A binder to the double-stranded RNA-binding domain (DRBM) of ribonuclease 3 from Corynebacterium glutamicum faces a problem of mixed chemistry. The site is largely exposed β-strand, where small hydrophobic and hydroxyl-bearing side chains lie among charged ones and backbone groups offer hydrogen bonds. A partner has to cover the greasy parts without leaving polar atoms buried and unpaired.

Target sequence: DWKTTLQEELAQRKRPMAEYSATSVGPDHDLVFTAIVTLEGEEMGRGEGPNKKLAEQEAAHQAFRKLRE

Starting nanobody (VHH): QVQLVESGGGSVQAGGSLRLSCAASGYISSTAYMGWFRQAPGKEREGVAALIEVSGRTYYADSVKGRFTVSLDNAKNTVYLQMNSLKPEDTALYYCAADVFERVGPRTYEPAGYWGQGTQVTVSA

Both chains are numbered sequentially, rather than by an antibody scheme. All structures and binding outcomes here were predicted from modeled complexes, not measured. Each variant was built on, and compared with, the working design, meaning the best one up to that point.

## Variant 1: all three loops

The binder received Thr31→Tyr + Arg57→Thr + Phe101→Gln + Tyr109→Leu. In CDR1, Thr31 had made a backbone hydrogen bond to target Arg46, and in CDR2, Arg57 had rested on target Val32. In CDR3, Phe101 had covered target Ser21, Ala22, Thr23, Thr34, Ala35 and Ile36, while Tyr109 had packed on target Ile36 and Thr38 and hydrogen-bonded to Ser21 and Gly41.

The variant ranked far worse and could not be placed reliably. Removing both rings probably stripped away much of the packing against the strands.

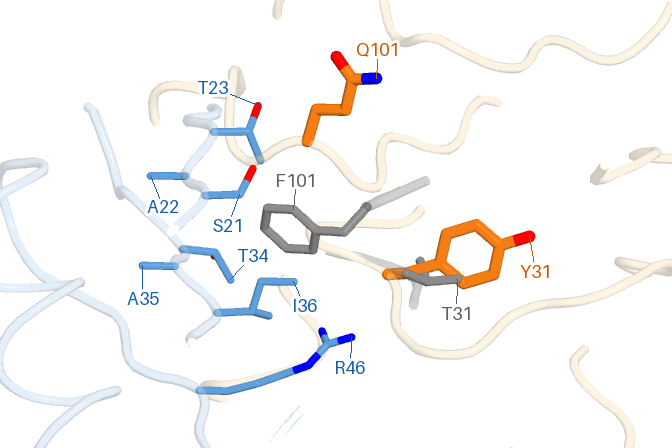
Phe101→Gln and Thr31→Tyr on the earlier pose near target Ile36 and Arg46, with old side chains gray, new ones orange and target residues blue. Here and below, any dashes link polar atoms that lie close in one sampled model; the text counts only contacts that most of the models share.

## Variant 2: around target Thr23

Next came Ser29→Leu + Arg57→Ser + Asp99→Pro + Pro111→Met. Binder Ser29 had grazed target Arg46, and Arg57 had lain on target Val32. Asp99 had hydrogen-bonded to target Thr23, against which Pro111 packed.

Predicted affinity fell sharply, and no dependable pose emerged. Proline restricts the backbone, so losing one and adding another may have reshaped CDR3.

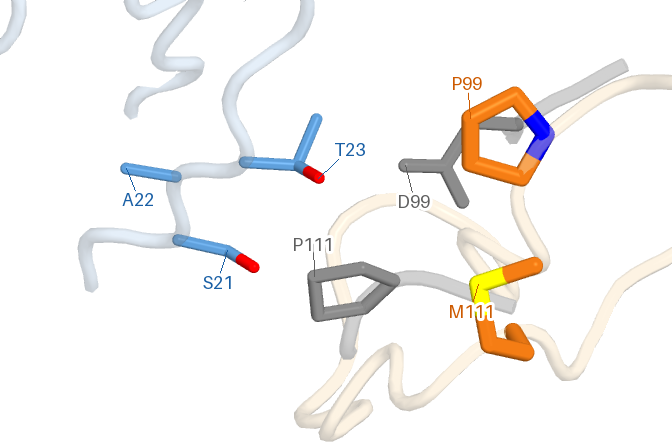
Pro111→Met and Asp99→Pro laid onto the earlier pose, beside target Ser21, Ala22 and Thr23.

## Variant 3: two asparagines

Arg57→Asn + Phe101→Asn replaced the binder's contact with target Val32 and its ring over the patch around target Thr34 and Ile36.

Computed binding went far down, leaving the binder's position uncertain. A short, polar amide is likely a poor substitute for a broad phenyl ring, although the change at 57 may have contributed.

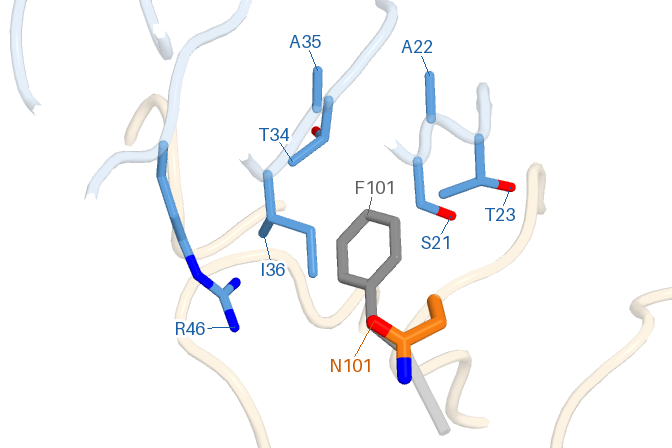
Phe101→Asn laid onto the earlier pose, facing target Thr23, Thr34 and Ile36.

## Variant 4: CDR3 and position 50

This variant carried Ala50→Leu + Phe101→Thr + Arg107→His + Pro111→Thr. Binder Ala50 had just reached target Val25, while Phe101 and Pro111 had shared target Thr23. Arg107 had packed on target Pro16 and Glu40, with a backbone hydrogen bond to Thr38.

It ranked much lower, with no trustworthy complex. Shorter side chains at 101 and 107 plausibly left gaps.

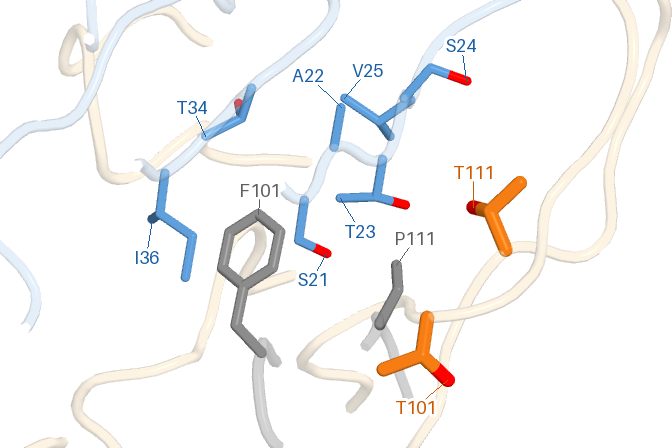
Phe101→Thr and Pro111→Thr laid onto the earlier pose, near target Thr23, Val25 and Ile36.

## Variant 5: two hydrogen-bonding residues

Ser55→Gly + Asp99→Asn altered binder residues that had hydrogen-bonded to target Glu48 and Thr23, respectively.

Predicted affinity rose, and this became the working design. Gly55 only brushed Glu48, and Asn99 packed on Thr23 without the hydrogen bond. The contacts do not explain the gain, though a neutral amide may be cheaper to bury than a carboxylate.

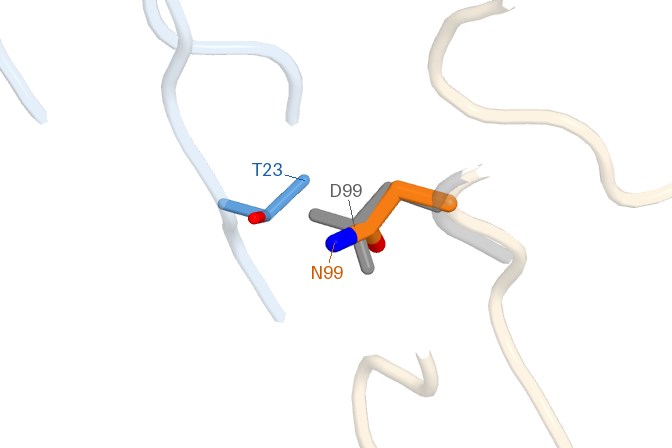
Asp99→Asn beside target Thr23.

## Variant 6: the far end of CDR3

The mutations were Arg107→Trp + Thr108→Arg + Tyr109→Met + Pro111→Ile. Binder Arg107 had by now formed a salt bridge with target Glu40, and Thr108 had skimmed target Glu19. Tyr109 had lain across target Ile36, Thr38 and Gly41, and Pro111 on target Thr23.

The result ranked far worse and lacked a credible pose. Tryptophan cannot form a salt bridge, and methionine lacks tyrosine's ring and hydroxyl, so several anchors probably went at once.

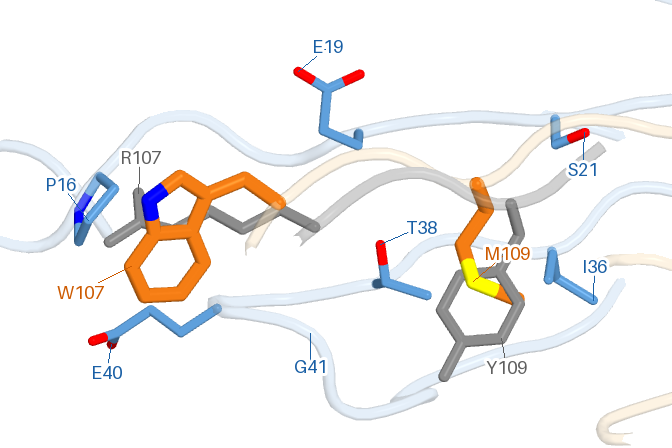
Tyr109→Met and Arg107→Trp near target Ile36, Thr38, Glu40 and Gly41.

## Variant 7: redistributing the rings

In Ser30→Asn + Phe101→Tyr + Tyr109→Arg + Glu110→Trp, the binder's Phe101 and Tyr109 had flanked target Ile36. Ser30 had lightly touched target Glu43 and Arg46, and Glu110 had grazed target Ser21.

Predicted affinity was much lower, and placement was unreliable. Burying a hydroxyl at 101 or a charge at 109 could each have been costly.

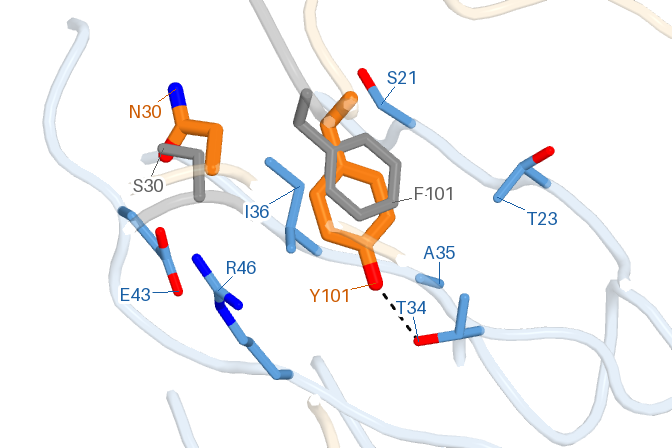
Phe101→Tyr and Ser30→Asn near target Thr34, Ile36, Glu43 and Arg46.

## Variant 8: beside target Gly41

Pro106→Gln + Tyr109→Thr changed one binder residue that had scarcely met target Gly41 and another that had packed on it and hydrogen-bonded to its backbone.

Computed binding dropped steeply. Gln106 stayed marginal. Thr109 kept the backbone hydrogen bond to target Ser21 and the packing on Ile36, but reached neither Thr38 nor Gly41. This suggests that tyrosine's long ring and terminal hydroxyl mattered, although losing the proline may also have loosened the loop.

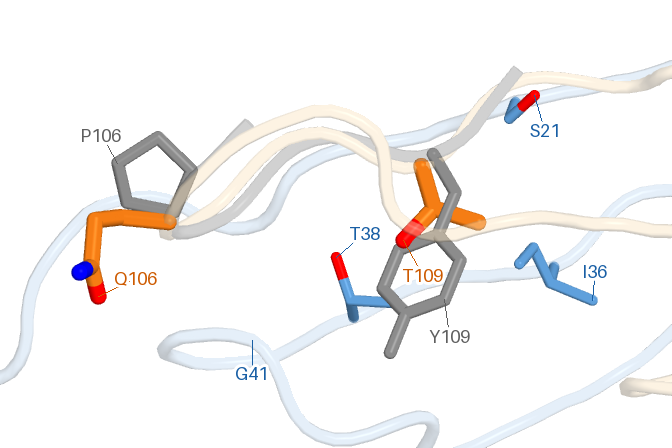
Tyr109→Thr and Pro106→Gln with target Ser21, Ile36, Thr38 and Gly41.

## Variant 9: CDR3 and position 32

Here the binder took Ala32→Gln + Arg103→Thr + Arg107→Leu + Tyr109→Lys. Ala32 had packed on target Thr34, Arg103 and Tyr109 had hydrogen-bonded to the backbone of target Gly41, and Arg107 had paired with target Glu40.

The variant ranked far lower, and its pose was unresolved. It likely lost the polar network around that target loop, and glutamine may have crowded Thr34.

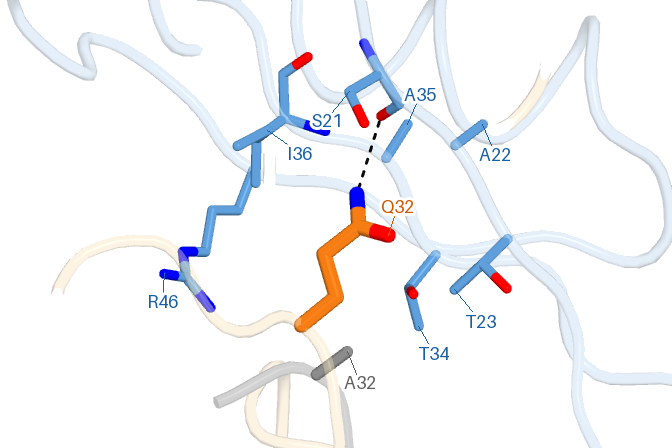
Ala32→Gln near target Thr23, Thr34 and Arg46.

## Variant 10: CDR2 and CDR3 together

Ile52→Pro + Gly55→Ser + Asn99→Phe + Arg107→Tyr followed. Binder Ile52 had packed on target Val25 and Val32, and Gly55 had brushed target Glu48. Asn99 had rested on target Thr23, and Arg107 on target Pro16 and Glu40.

Predicted affinity fell. Pro52 made only glancing contacts, Ser55 stayed marginal, and Phe99 found no stable partner. Tyr107 packed on target Glu40 and Gly41 and made a backbone hydrogen bond to Thr38, but the salt bridge was gone. New packing by binder Tyr33 and Ala50 apparently did not compensate.

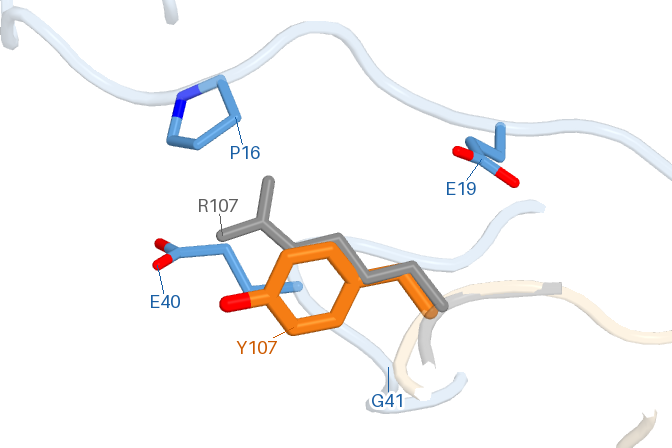
Arg107→Tyr among target Pro16, Glu19, Glu40 and Gly41.

## Variant 11: two CDR2 side chains

Ile52→Leu + Tyr59→Thr changed the binder's contacts with target Val25 and Val32, and with target Gly26 and Pro27, respectively.

This pair ranked better and was carried forward. Leu52 packed on target Val32, Thr34 and Glu48. Thr59 packed on target Val25, Gly26 and Val32 and hydrogen-bonded to the backbone of Asp30. Elsewhere, binder Ser30 gained a hydrogen bond to target Arg46, while binder Tyr33 and Ala50 settled on target Thr23 and Val25. The smaller threonine and differently branched leucine may together have allowed a closer fit.

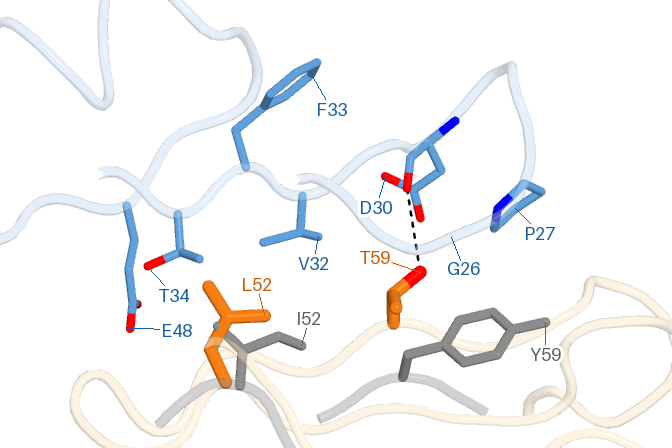
Ile52→Leu and Tyr59→Thr with target Gly26, Asp30, Val32, Thr34 and Glu48.

## Variant 12: positions 52 and 109

The mutations were Leu52→Tyr + Tyr109→Asp. Binder Leu52 had sat on target Val32, Thr34 and Glu48, and Tyr109 on target Ile36, Thr38 and Gly41.

Computed binding went down heavily, with no convincing pose. A ring may be too bulky at 52, and aspartate would put a short, charged group on a largely nonpolar patch.

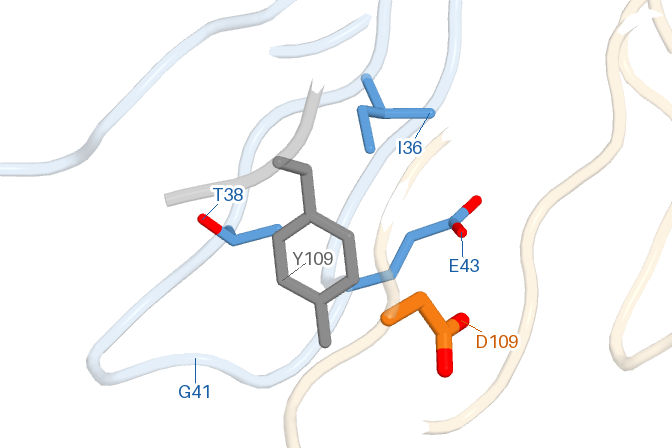
Tyr109→Asp laid onto the earlier pose, near target Ile36, Thr38, Gly41 and Glu43.

## Variant 13: two threonines

Thr31→Asp + Thr58→Gln replaced binder residues that had made a backbone hydrogen bond to target Arg46 and a faint contact with target Val32, respectively.

The variant ranked far worse and could not be positioned with confidence. Those modest contacts do not account for so large a loss. Aspartate might have paired with Arg46, but repulsion from nearby target Glu43 is also possible.

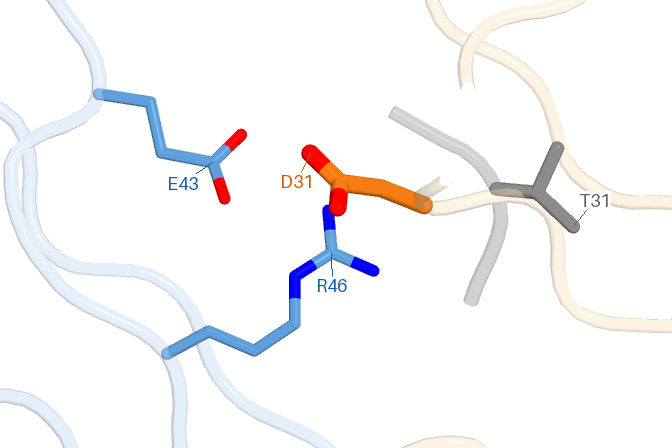
Thr31→Asp laid onto the earlier pose, beside target Glu43 and Arg46.

## Variant 14: larger hydrophobic surfaces

This variant combined Arg57→Phe + Thr58→Ile + Phe101→Trp + Arg107→Tyr. Binder Arg57 and, faintly, Thr58 had touched target Val32. Phe101 had covered its strand patch, and Arg107 had packed on target Glu40.

Predicted affinity was far lower. Trp101 touched the same target residues as phenylalanine, and Tyr107 stayed on Glu40, adding a backbone hydrogen bond to Thr38. However, Phe57 shifted to target Glu48, and both Ile58 and binder Thr59 left Val32. Uncovering that valine probably outweighed a new salt bridge from binder Glu53 to target Arg46.

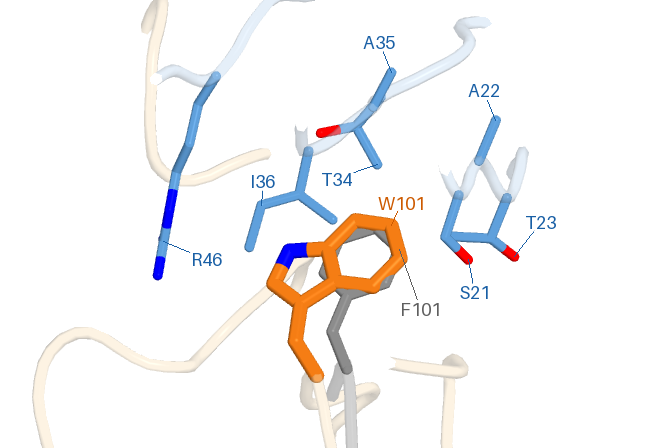
Phe101→Trp over target Ser21, Thr23, Thr34 and Ile36.

## Variant 15: positions 30 and 59

Ser30→His + Thr59→Trp came next. Binder Ser30 had hydrogen-bonded to target Glu43 and Arg46, and Thr59 had nestled against target Val25, Gly26 and Val32.

It ranked lower. His30 kept Glu43 but lost Arg46. Trp59 packed on target Gly26 and Pro27 and hydrogen-bonded to Asp30, leaving both valines. Binder Tyr33, Leu52 and Asp62 lost contacts with target Thr23, Thr34 and His29, respectively, as though the added bulk had propped the surfaces apart.

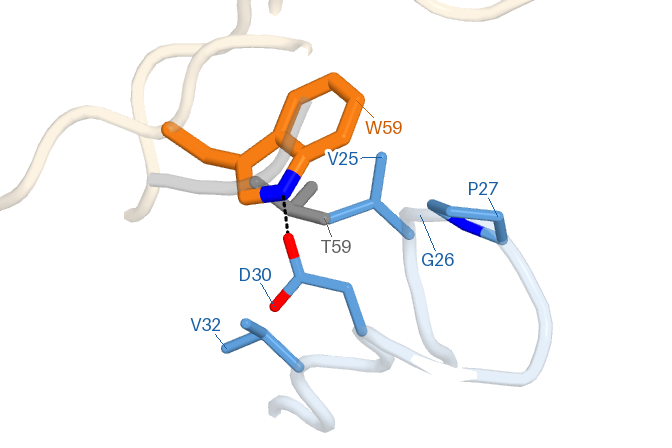
Thr59→Trp near target Val25, Gly26, Pro27, Asp30 and Val32.

## Variant 16: the CDR2 tip and position 28

The mutations were Ile28→Thr + Glu53→Met + Val54→Pro + Gly55→Tyr. Binder Ile28 and Glu53 had lacked lasting target contacts, while Val54 and Gly55 had only skimmed target Glu48.

Computed binding went up, giving a new working design. Tyr55 hydrogen-bonded to Gln62 on a target helix, and Met53 made a backbone hydrogen bond to target Arg46. Pro54 grazed Arg46, Thr28 made no steady contact, and binder Asn99 again packed on target Thr23. Longer reach, a stiffer turn and one less negative charge near target Glu48 may all have helped, but none was isolated.

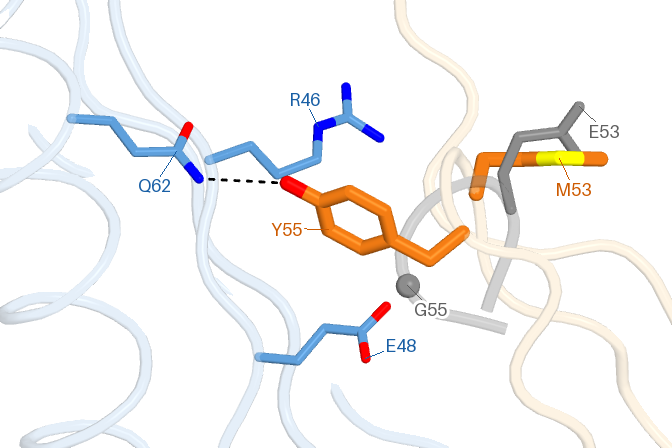
Gly55→Tyr and Glu53→Met with target Arg46, Glu48 and Gln62.

## Variant 17: across the interface

Ser30→Lys + Leu52→Phe + Thr108→Ser + Pro111→Phe touched all three loops. Binder Ser30 had hydrogen-bonded to target Glu43 and Arg46, and Thr108 to target Glu19. Leu52 had packed on target Val25, Val32 and Thr34, and Pro111 on target Thr23.

Predicted affinity fell a long way, and no reliable pose remained. The new rings may have overfilled snug spaces, and lysine would bring a positive charge close to Arg46.

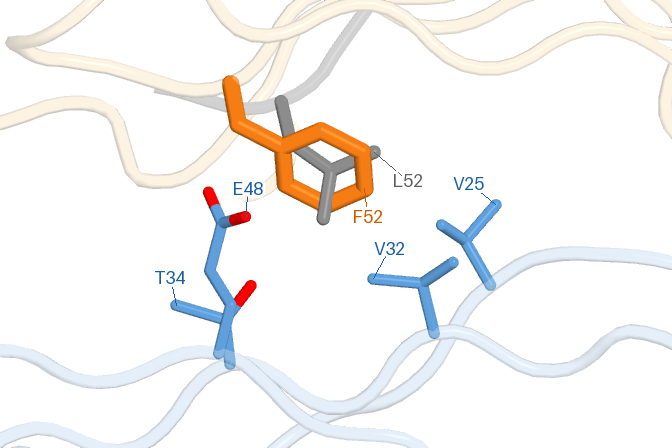
Leu52→Phe laid onto the earlier pose, near target Val25, Val32, Thr34 and Glu48.

## What the predictions favor

Variant 16 was the best overall, ranking far better than the start, with a confidently modeled interface. It carried Ile28→Thr + Ile52→Leu + Glu53→Met + Val54→Pro + Ser55→Tyr + Tyr59→Thr + Asp99→Asn.

Final sequence: QVQLVESGGGSVQAGGSLRLSCAASGYTSSTAYMGWFRQAPGKEREGVAALLMPYGRTTYADSVKGRFTVSLDNAKNTVYLQMNSLKPEDTALYYCAANVFERVGPRTYEPAGYWGQGTQVTVSA

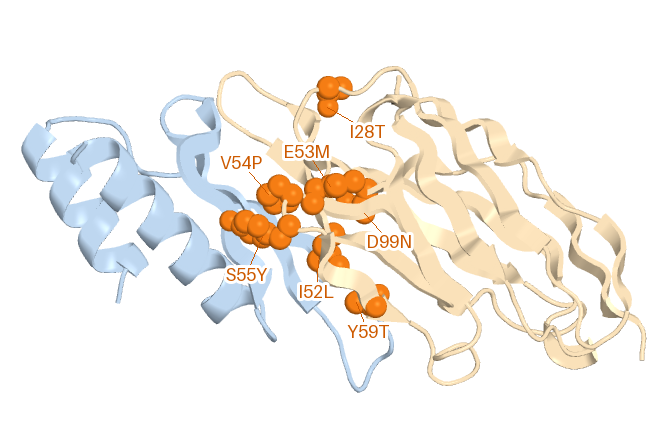
The final complex, with the target pale blue, the binder pale orange and side chains that differ from the start as orange spheres.

For this target, the predictions favored two aromatic anchors in the binder's CDR3: Phe101 across target Ser21–Thr23 and Thr34–Ile36, and Tyr109 reaching over target Ile36 and Thr38 to Gly41. Every variant replacing either ranked far worse, though always with other mutations present. Around them, the favored pattern was compact Asn99 and Pro111 on target Thr23, with Arg103 and Arg107 at the target's Glu40–Gly41 loop.

Near target Val25 and Val32, the models preferred close packing from aliphatic Leu52, small Thr59 and the long side chain of Arg57. At the rim, they favored hydrogen bonds, from binder Ser30 to target Glu43 and Arg46, and from binder Tyr55 to target Gln62.

The predictions argued against removing either anchor ring, placing bulky rings at binder positions 52 and 59, or uncovering target Val32. The gains came with changes that refitted CDR2 while leaving the CDR3 anchors in place.